Scientist: The target is the bacterial large ribosomal subunit protein bL21: MYAIIKTGGKQYRVEENAIIEIEQLSAGKGDEVRLDVMLLGTDEGVKIGTPLVQGAQVIGKVLDHFRGEKINGFTYKSKKNIQRHFGHRQSLSRVKIEKIEVGK

The starting design is an 89-residue minibinder: SEREQREIDAWVQTLLEEMQMYRNRVRRWLAAGNSTRRRLLIMEESVESALALINYYLPKASPGYQRRLRAERRRLRGVLAGIRAQLAQ

Predicted complex (target, then binder):
């Protein structure tokens, strides 16, 4: 069973017990979070919300908050290696997916 | 806004990919002809949910995605008829 969730203007495909890195949440380390579900996929079926699947939630636990690694850009030119570093860091939350709840 | 439109179209792209994958699974199950009534009902509910989603996003998506949504709606209606035919047996 998997879900597609929407949080922070982005979508993520998740399964129970997965650890995902998403746009930083306001909840603190150790907090439980409930995430909106756009789609549920099972072994035999799919349920798709308009826009949300009613009664469904993804339950996660915030493991920590961190800034993503800098994205280092490398360009190779002609006779010499030239390295250029481009630093962009996102504020992220690491979340363990504890449960995909399917409401009645 | 242009940002909202891009977000809508990104959702629509993802959902079209998921619908295509599921529709292909349904087609394989129908071709095998050995689905239980329980599986057929799950398939029917799933395809009905997909059709509802298409109707929801159709007026919101950009013209290119509207064309793709209408094509997928047609394909899903075809497999829905197949599901219902096997349910009637």
């Amino acid at each position: 069973m998997y879900a597609i969730i929407k949080t922070g203007g982005k979508q993520y495909r998740v399964e129970e017990n997965a650890i995902i890195e998403i746009e930083q949440l306001s909840a603190g380390k150790g907090d439980e979070v409930r995430l909106d579900v756009m789609l549920l996929g099972t072994d035999e079926g799919v349920k798709i919300g308009t826009p949300l699947v009613q009664g469904a939630q993804v339950i996660g636990k915030v493991l920590d908050h961190f800034r993503g690694e800098k994205i280092n850009g490398f360009t190779y030119k002609s006779k010499k290696n030239i390295q250029r570093h481009f630093g962009h860091r996102q504020s992220l939350s690491r979340v363990k997916i504890e449960k995909i709840e399917v409401g009645k | 806004s242009e940002r909202e439109q891009r977000e809508i179209d990104a959702w629509v792209q993802t959902l079209l990919e998921e619908m295509q994958m599921y529709r292909n699974r349904v087609r394989r199950w129908l071709a095998a002809g050995n689905s239980t009534r329980r599986r057929l009902l799950i398939m029917e509910e799933s395809v009905e949910s997909a059709l509802a989603l298409i109707n929801y996003y159709l007026p919101k998506a950009s013209p290119g995605y509207q064309r793709r949504l209408r094509a997928e709606r047609r394909r899903l209606r075809g497999v829905l008829a197949g599901i219902r035919a096997q349910l009637a047996q």

Where do they meet?

Colleague: The binder's first two helices lie against target strands carrying Tyr2, Ile4, Gln11, Met38, Leu39, Val46 and Ile48, and against the loops at Thr42 to Gly45 and Gly49 to Pro51. Every structure and outcome here is computed, not measured.

Scientist: The starting design is our template. Its Trp11, in helix 1, rests on target Ile4, Lys6, Gln11 and Met38, and its Tyr56, in helix 2, on target Thr50 and Pro51. Is Trp11 to Tyr with Tyr56 to Asn bad news for binding?

Colleague: Neither good nor bad, by prediction. Tyr11 keeps target Met38 and hydrogen-bonds to the backbone of target Gly49, while Asn56 makes no lasting contact. The new bond may offset some lost packing.

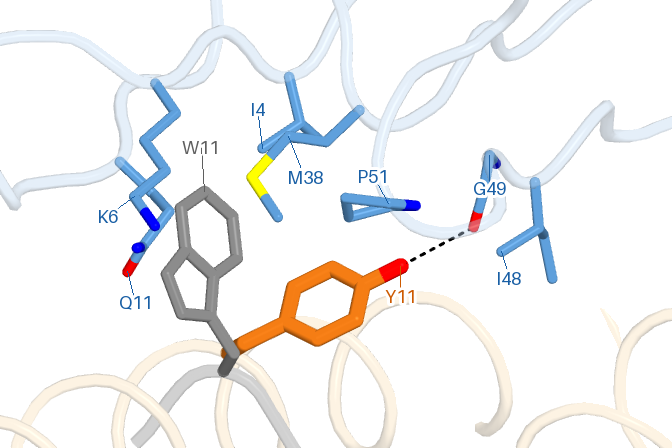
Trp11 to Tyr, with the old side chain gray, the new one orange, and target residues including Met38 and Gly49 blue. These views use one predicted model apiece and draw its polar contacts as dashes; the text goes by what most predictions agree on, which may be fewer bonds.

Scientist: Binder Ser46, in helix 2, sits against target Gly45 and Val46 and hydrogen-bonds to the latter's backbone. Does Ser46 to Leu with Trp11 to Glu make a better or worse binder?

Colleague: A far worse one, the model predicts, with no reliable placement on the target. A charge near nonpolar groups or crowding at the serine's site could be responsible.

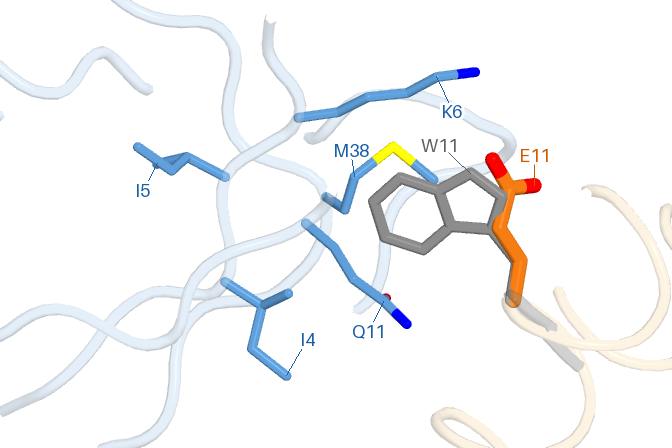
Trp11 to Glu, laid onto the template's pose near target Ile4, Lys6, Gln11 and Met38.

Scientist: Binder Trp29, in helix 1, leans on target Glu44. Should I expect Trp29 to Tyr with Ser46 to Ala to leave binding intact?

Colleague: Expect a large change for the worse. How this mutant docks is uncertain. Alanine lacks serine's hydrogen-bonding hydroxyl, a plausible cost, but the two replacements cannot be separated here.

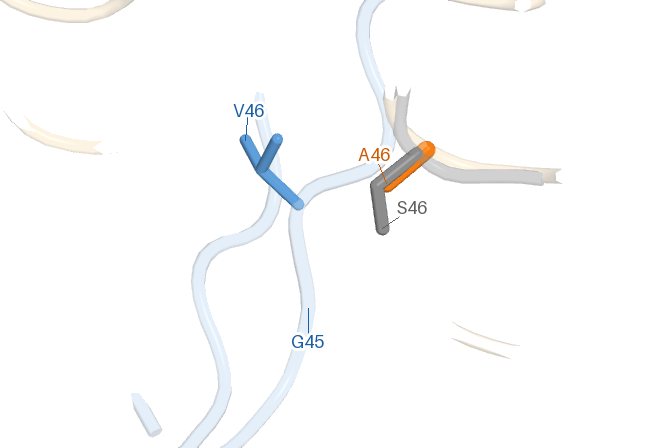
Ser46 to Ala, laid onto the template's pose beside target Gly45 and Val46.

Scientist: Binder Tyr22, in helix 1, covers target Glu44, Gly45 and Val46 and hydrogen-bonds to the Glu44 backbone. True or false: the Tyr22 to Lys mutant binds less tightly than the template.

Colleague: True, far less tightly in the prediction, and no convincing pose emerges. A flexible lysine probably cannot replace a flat ring that both covers this stretch and positions a hydroxyl.

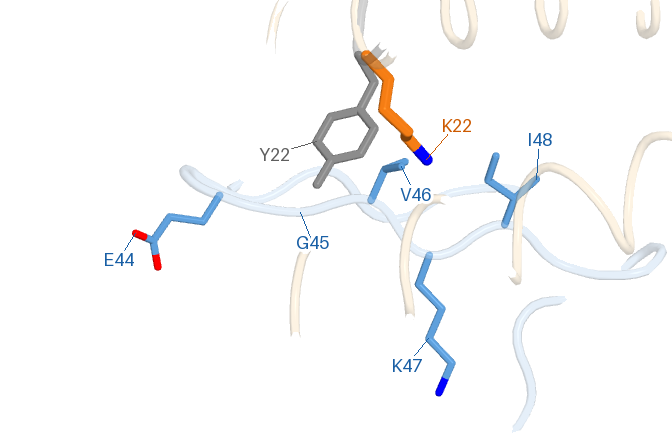
Tyr22 to Lys, laid onto the template's pose along target Glu44 through Ile48.

Scientist: Binder Arg25, a turn further along, hydrogen-bonds to the backbone of target Asp43. Would ordering Arg25 to Asn give me a better binder?

Colleague: No, a much worse one is predicted, without a trustworthy pose. Asparagine may suit this spot poorly because it tends to destabilize helices, though that is only an inference.

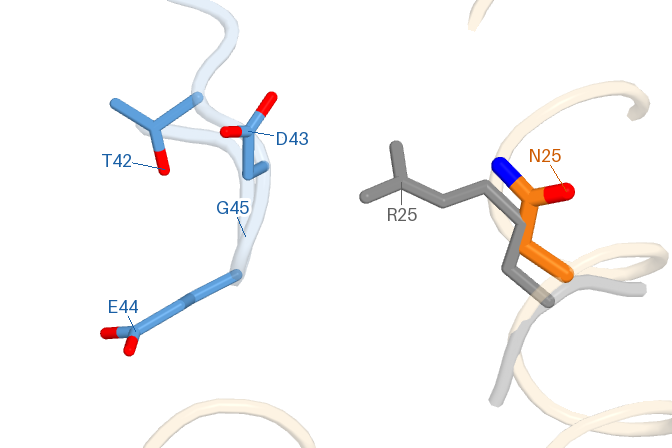
Arg25 to Asn by target Thr42, Asp43, Glu44 and Gly45.

Scientist: In helix 1, binder Glu7 grazes target Gly9, and binder Met19 contacts target Ile48. Is Glu7 to Asp with Met19 to Ile predicted to be the better binder?

Colleague: Yes, predicted better, and this mutant becomes the template. Ile19 still meets target Ile48, Asp7 has no stable partner, and binder Tyr56 loses target Pro51. The contacts alone do not explain the gain.

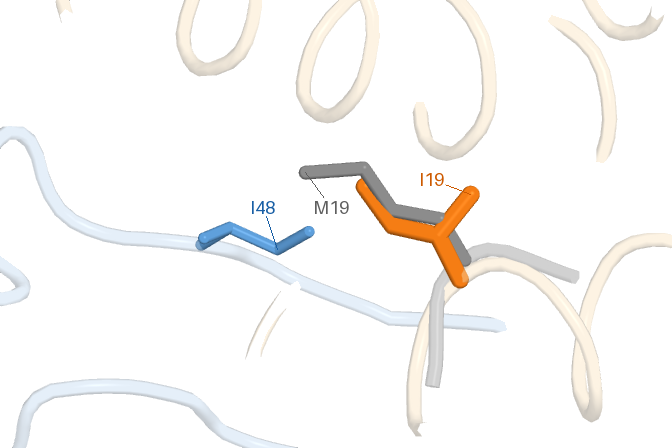
Met19 to Ile next to target Ile48.

Scientist: With binder Asp7 holding nothing steadily, is the reversal, Asp7 to Glu, bad news?

Colleague: No, predicted binding is about the same, so the template keeps Asp7. Glu7 merely brushes target Lys6. That points to Ile19 as the source of the previous gain, perhaps because a stiffer, branched side chain fits target Ile48 better.

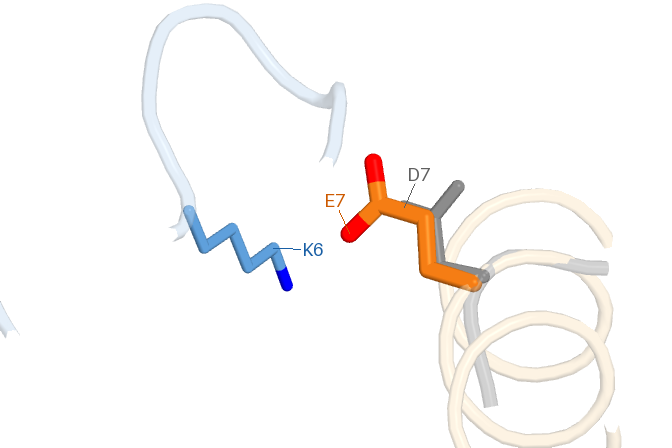
Asp7 to Glu near target Lys6.

Scientist: Binder Glu18, in helix 1, hydrogen-bonds to target Tyr2 and lies against target Tyr2, Ile4 and Leu39. Does Glu18 to Val with Asp7 to Glu make the binder better or worse?

Colleague: Worse, as modelled. Val18 retains only target Leu39. Since Glu7 alone is neutral, valine is the likely cause: it is shorter and its side chain cannot form the hydrogen bond.

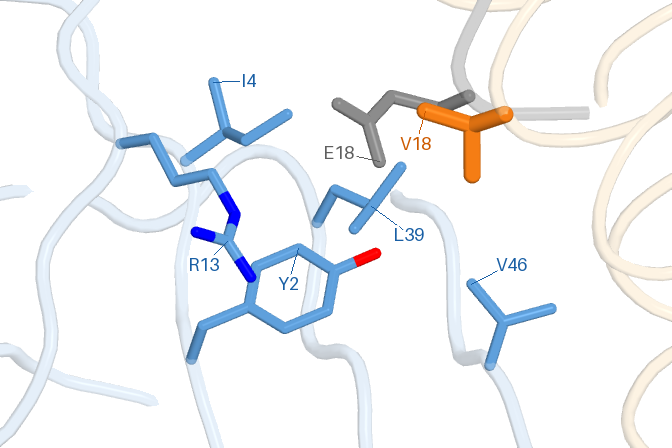
Glu18 to Val among target Tyr2, Ile4 and Leu39.

Scientist: In this template, Trp11 touches target Ile4, Gln11 and Met38. Should Trp11 to Phe leave binding intact, or change it?

Colleague: Change it, with a large predicted loss. Phe11 keeps target Gln11 and Met38 but misses Ile4. Unlike tyrosine, it has no hydroxyl to offer in compensation, which may be part of the reason.

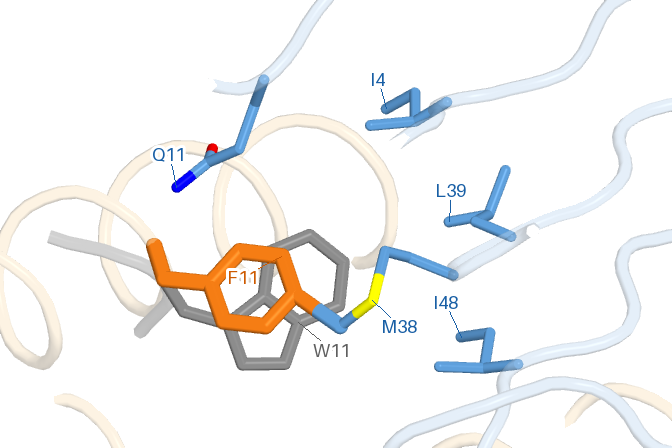
Trp11 to Phe facing target Ile4, Gln11 and Met38.

Scientist: Binder Leu53, in helix 2, presses on target Ile48 and Thr50. True or false: Leu53 to Gly weakens binding.

Colleague: False; it is predicted to bind far more tightly, and becomes the template. Gly53 hardly reaches those residues, but binder Trp11 gains target Leu39 and binder Tyr56 regains target Pro51. Glycine usually costs helix stability, yet removing bulk here may let the helices settle better against the target.

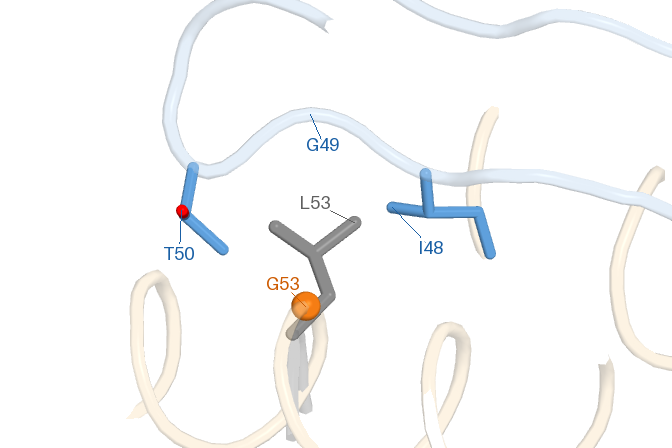
Leu53 to Gly opposite target Ile48, Gly49 and Thr50.

Scientist: Would ordering Trp29 to Asn, replacing the ring that rests on target Glu44, give me a better binder?

Colleague: No, an equivalent one by prediction, so the template stands. Asn29 has no persistent contact, and target Glu44 also loses its packing with binder Tyr22 and its salt bridge with binder Arg39. Those contacts seem dispensable here, which casts more suspicion on Ser46 to Ala in the earlier pair.

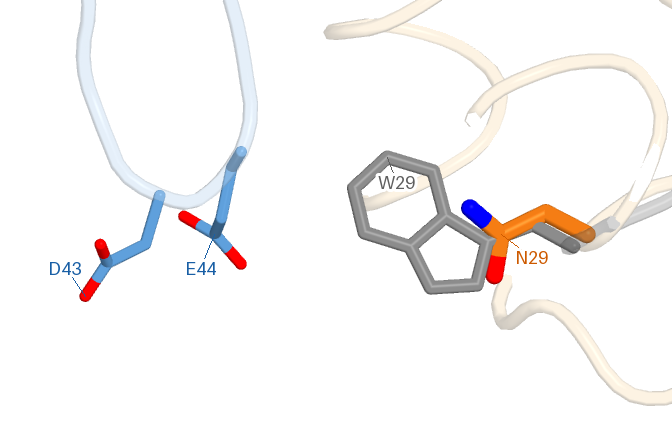
Trp29 to Asn beside target Asp43 and Glu44.

Scientist: Binder Ile19 contacts target Ile48, and binder Gly53 skims target Ile48 and Thr50. Is Ile19 to Trp with Gly53 to Asn predicted to be better?

Colleague: No, predicted far worse. Both new side chains touch target Ile48, while binder Tyr56 loses target Pro51. Added bulk may push the helices off this spot, though either replacement could be responsible.

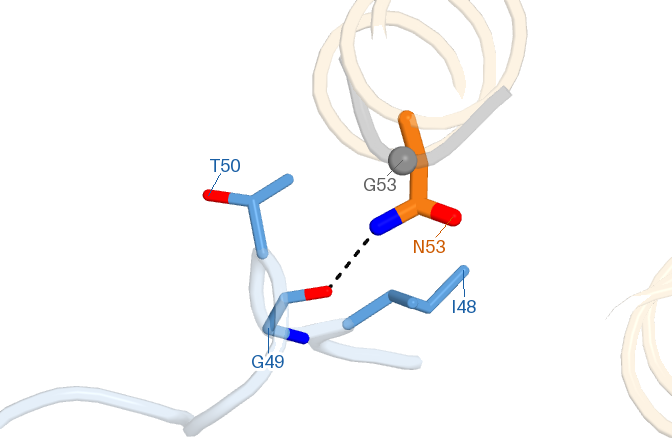
Gly53 to Asn opposite target Ile48, Gly49 and Thr50.

Scientist: Binder Glu18 hydrogen-bonds to target Tyr2, and binder Arg25 now bonds to the backbone of target Thr42 and Asp43. Is Glu18 to Gln with Arg25 to Ala bad news?

Colleague: No, computed binding is comparable, and the template is unchanged. Gln18 preserves the bond to target Tyr2, Ala25 has no steady partner, and the backbone of binder Ala10 gains a hydrogen bond to target Gln11. Arginine's bonds thus appear optional here. Alanine may be tolerated where asparagine is not because it favors helices, although the templates differ and Gln18 could contribute.

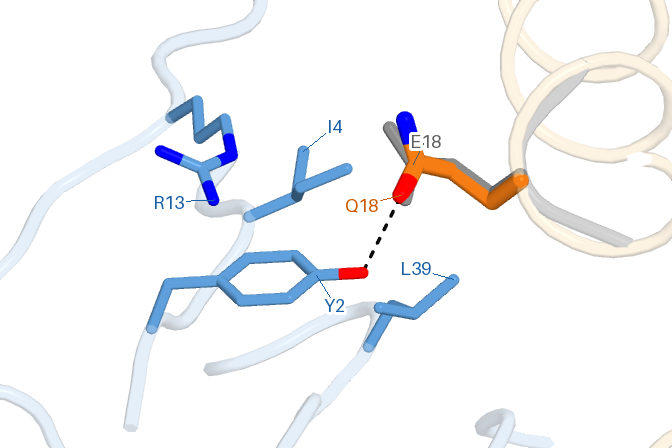
Glu18 to Gln among target Tyr2, Ile4, Arg13 and Leu39.

Scientist: Binder Ser46 still nestles against target Gly45 and Val46, bonded to the backbone. Does Ser46 to Trp give a better or worse binder?

Colleague: A far worse one, by prediction. Trp46 touches target Gly45, Val46 and Lys47 but loses the hydrogen bond, and target Glu44 loses its bonds to binder Tyr22 and Arg39. The large ring probably disrupts a close fit that suits a small hydroxyl.

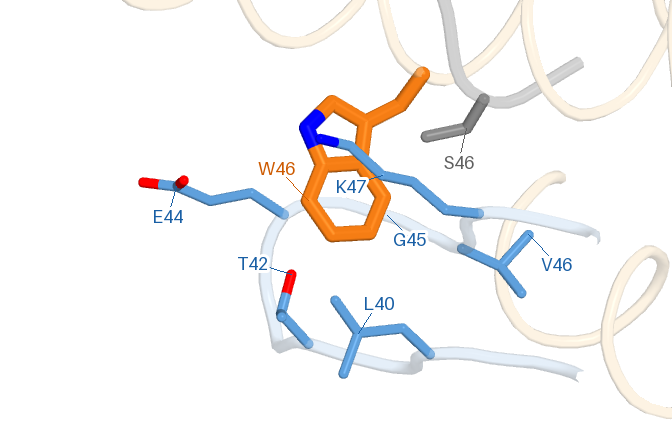
Ser46 to Trp by target Glu44, Gly45, Val46 and Lys47.

Scientist: Binder Tyr57, in helix 2, lightly touches target Met38, Gly49 and Pro51, while binder Glu18 lies on target Tyr2, Ile4 and Leu39. Should I expect Glu18 to Asp with Tyr57 to Lys to leave binding intact?

Colleague: Expect a change for the worse. Asp18 keeps the bond to target Tyr2 and adds a salt bridge to target Arg13, but packs only against Leu39. Lys57 makes no lasting contact. Lost packing may outweigh the salt bridge, but neither replacement is isolated.

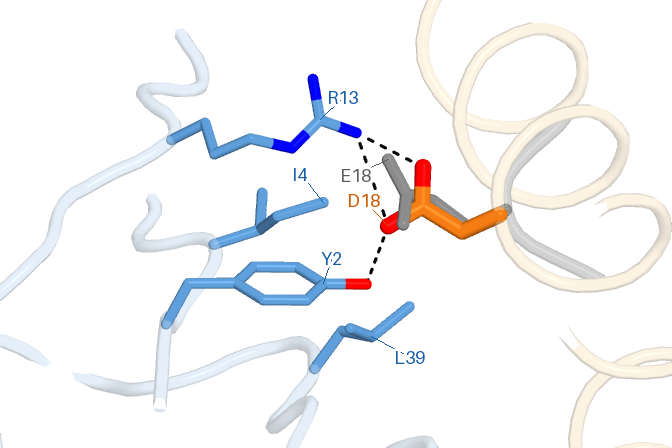
Glu18 to Asp among target Tyr2, Ile4, Arg13 and Leu39.

Scientist: Binder Trp11 now spans target Ile4, Gln11, Met38 and Leu39. Is Trp11 to Leu predicted to be the better binder?

Colleague: No, predicted comparable, so Trp11 stays. Leu11 keeps target Gln11 and Met38. Binder Thr14 trades its bond to target Gln11 for packing on target Ile4, and binder Leu15 shifts from target Ile48 to Leu39. These neighbors may cover what the ring vacates, although the contrast with phenylalanine, in an earlier template, is not fully explained.

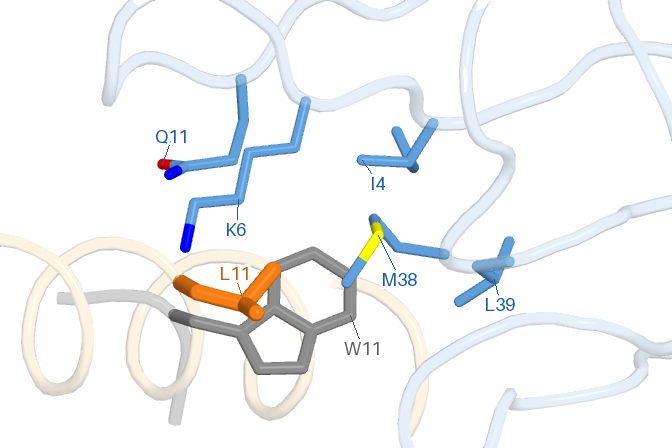
Trp11 to Leu facing target Ile4, Gln11, Met38 and Leu39.

Scientist: Which design is best overall?

Colleague: The one carrying Glu7 to Asp, Met19 to Ile and Leu53 to Gly, predicted to bind far better than the start and with a confidently modelled interface: SEREQRDIDAWVQTLLEEIQMYRNRVRRWLAAGNSTRRRLLIMEESVESALAGINYYLPKASPGYQRRLRAERRRLRGVLAGIRAQLAQ

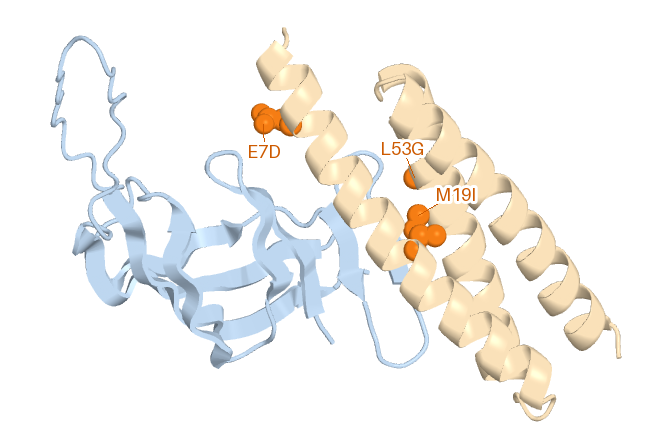
The final complex, with the target pale blue, the binder pale orange, and side chains that differ from the start as orange spheres.

Scientist: What does this target want from a binder?

Colleague: The predictions favor a close fit around target Ile48, with isoleucine at binder position 19 and glycine at 53. Along target Glu44 to Val46, they favor binder Tyr22 and Ser46, a ring and a small polar side chain that both hydrogen-bond to the backbone. Binder position 18 suits glutamate or glutamine, long enough to bond with target Tyr2 while covering target Ile4 and Leu39.

Binder position 11 suits tryptophan, with leucine or tyrosine tolerated in some settings, and the contacts of binder Arg25 and Trp29 appear less important. The predictions disfavor Phe11, Val18, Lys22, Asn25 and Trp46 in the binder, along with added bulk at 19 and 53 together.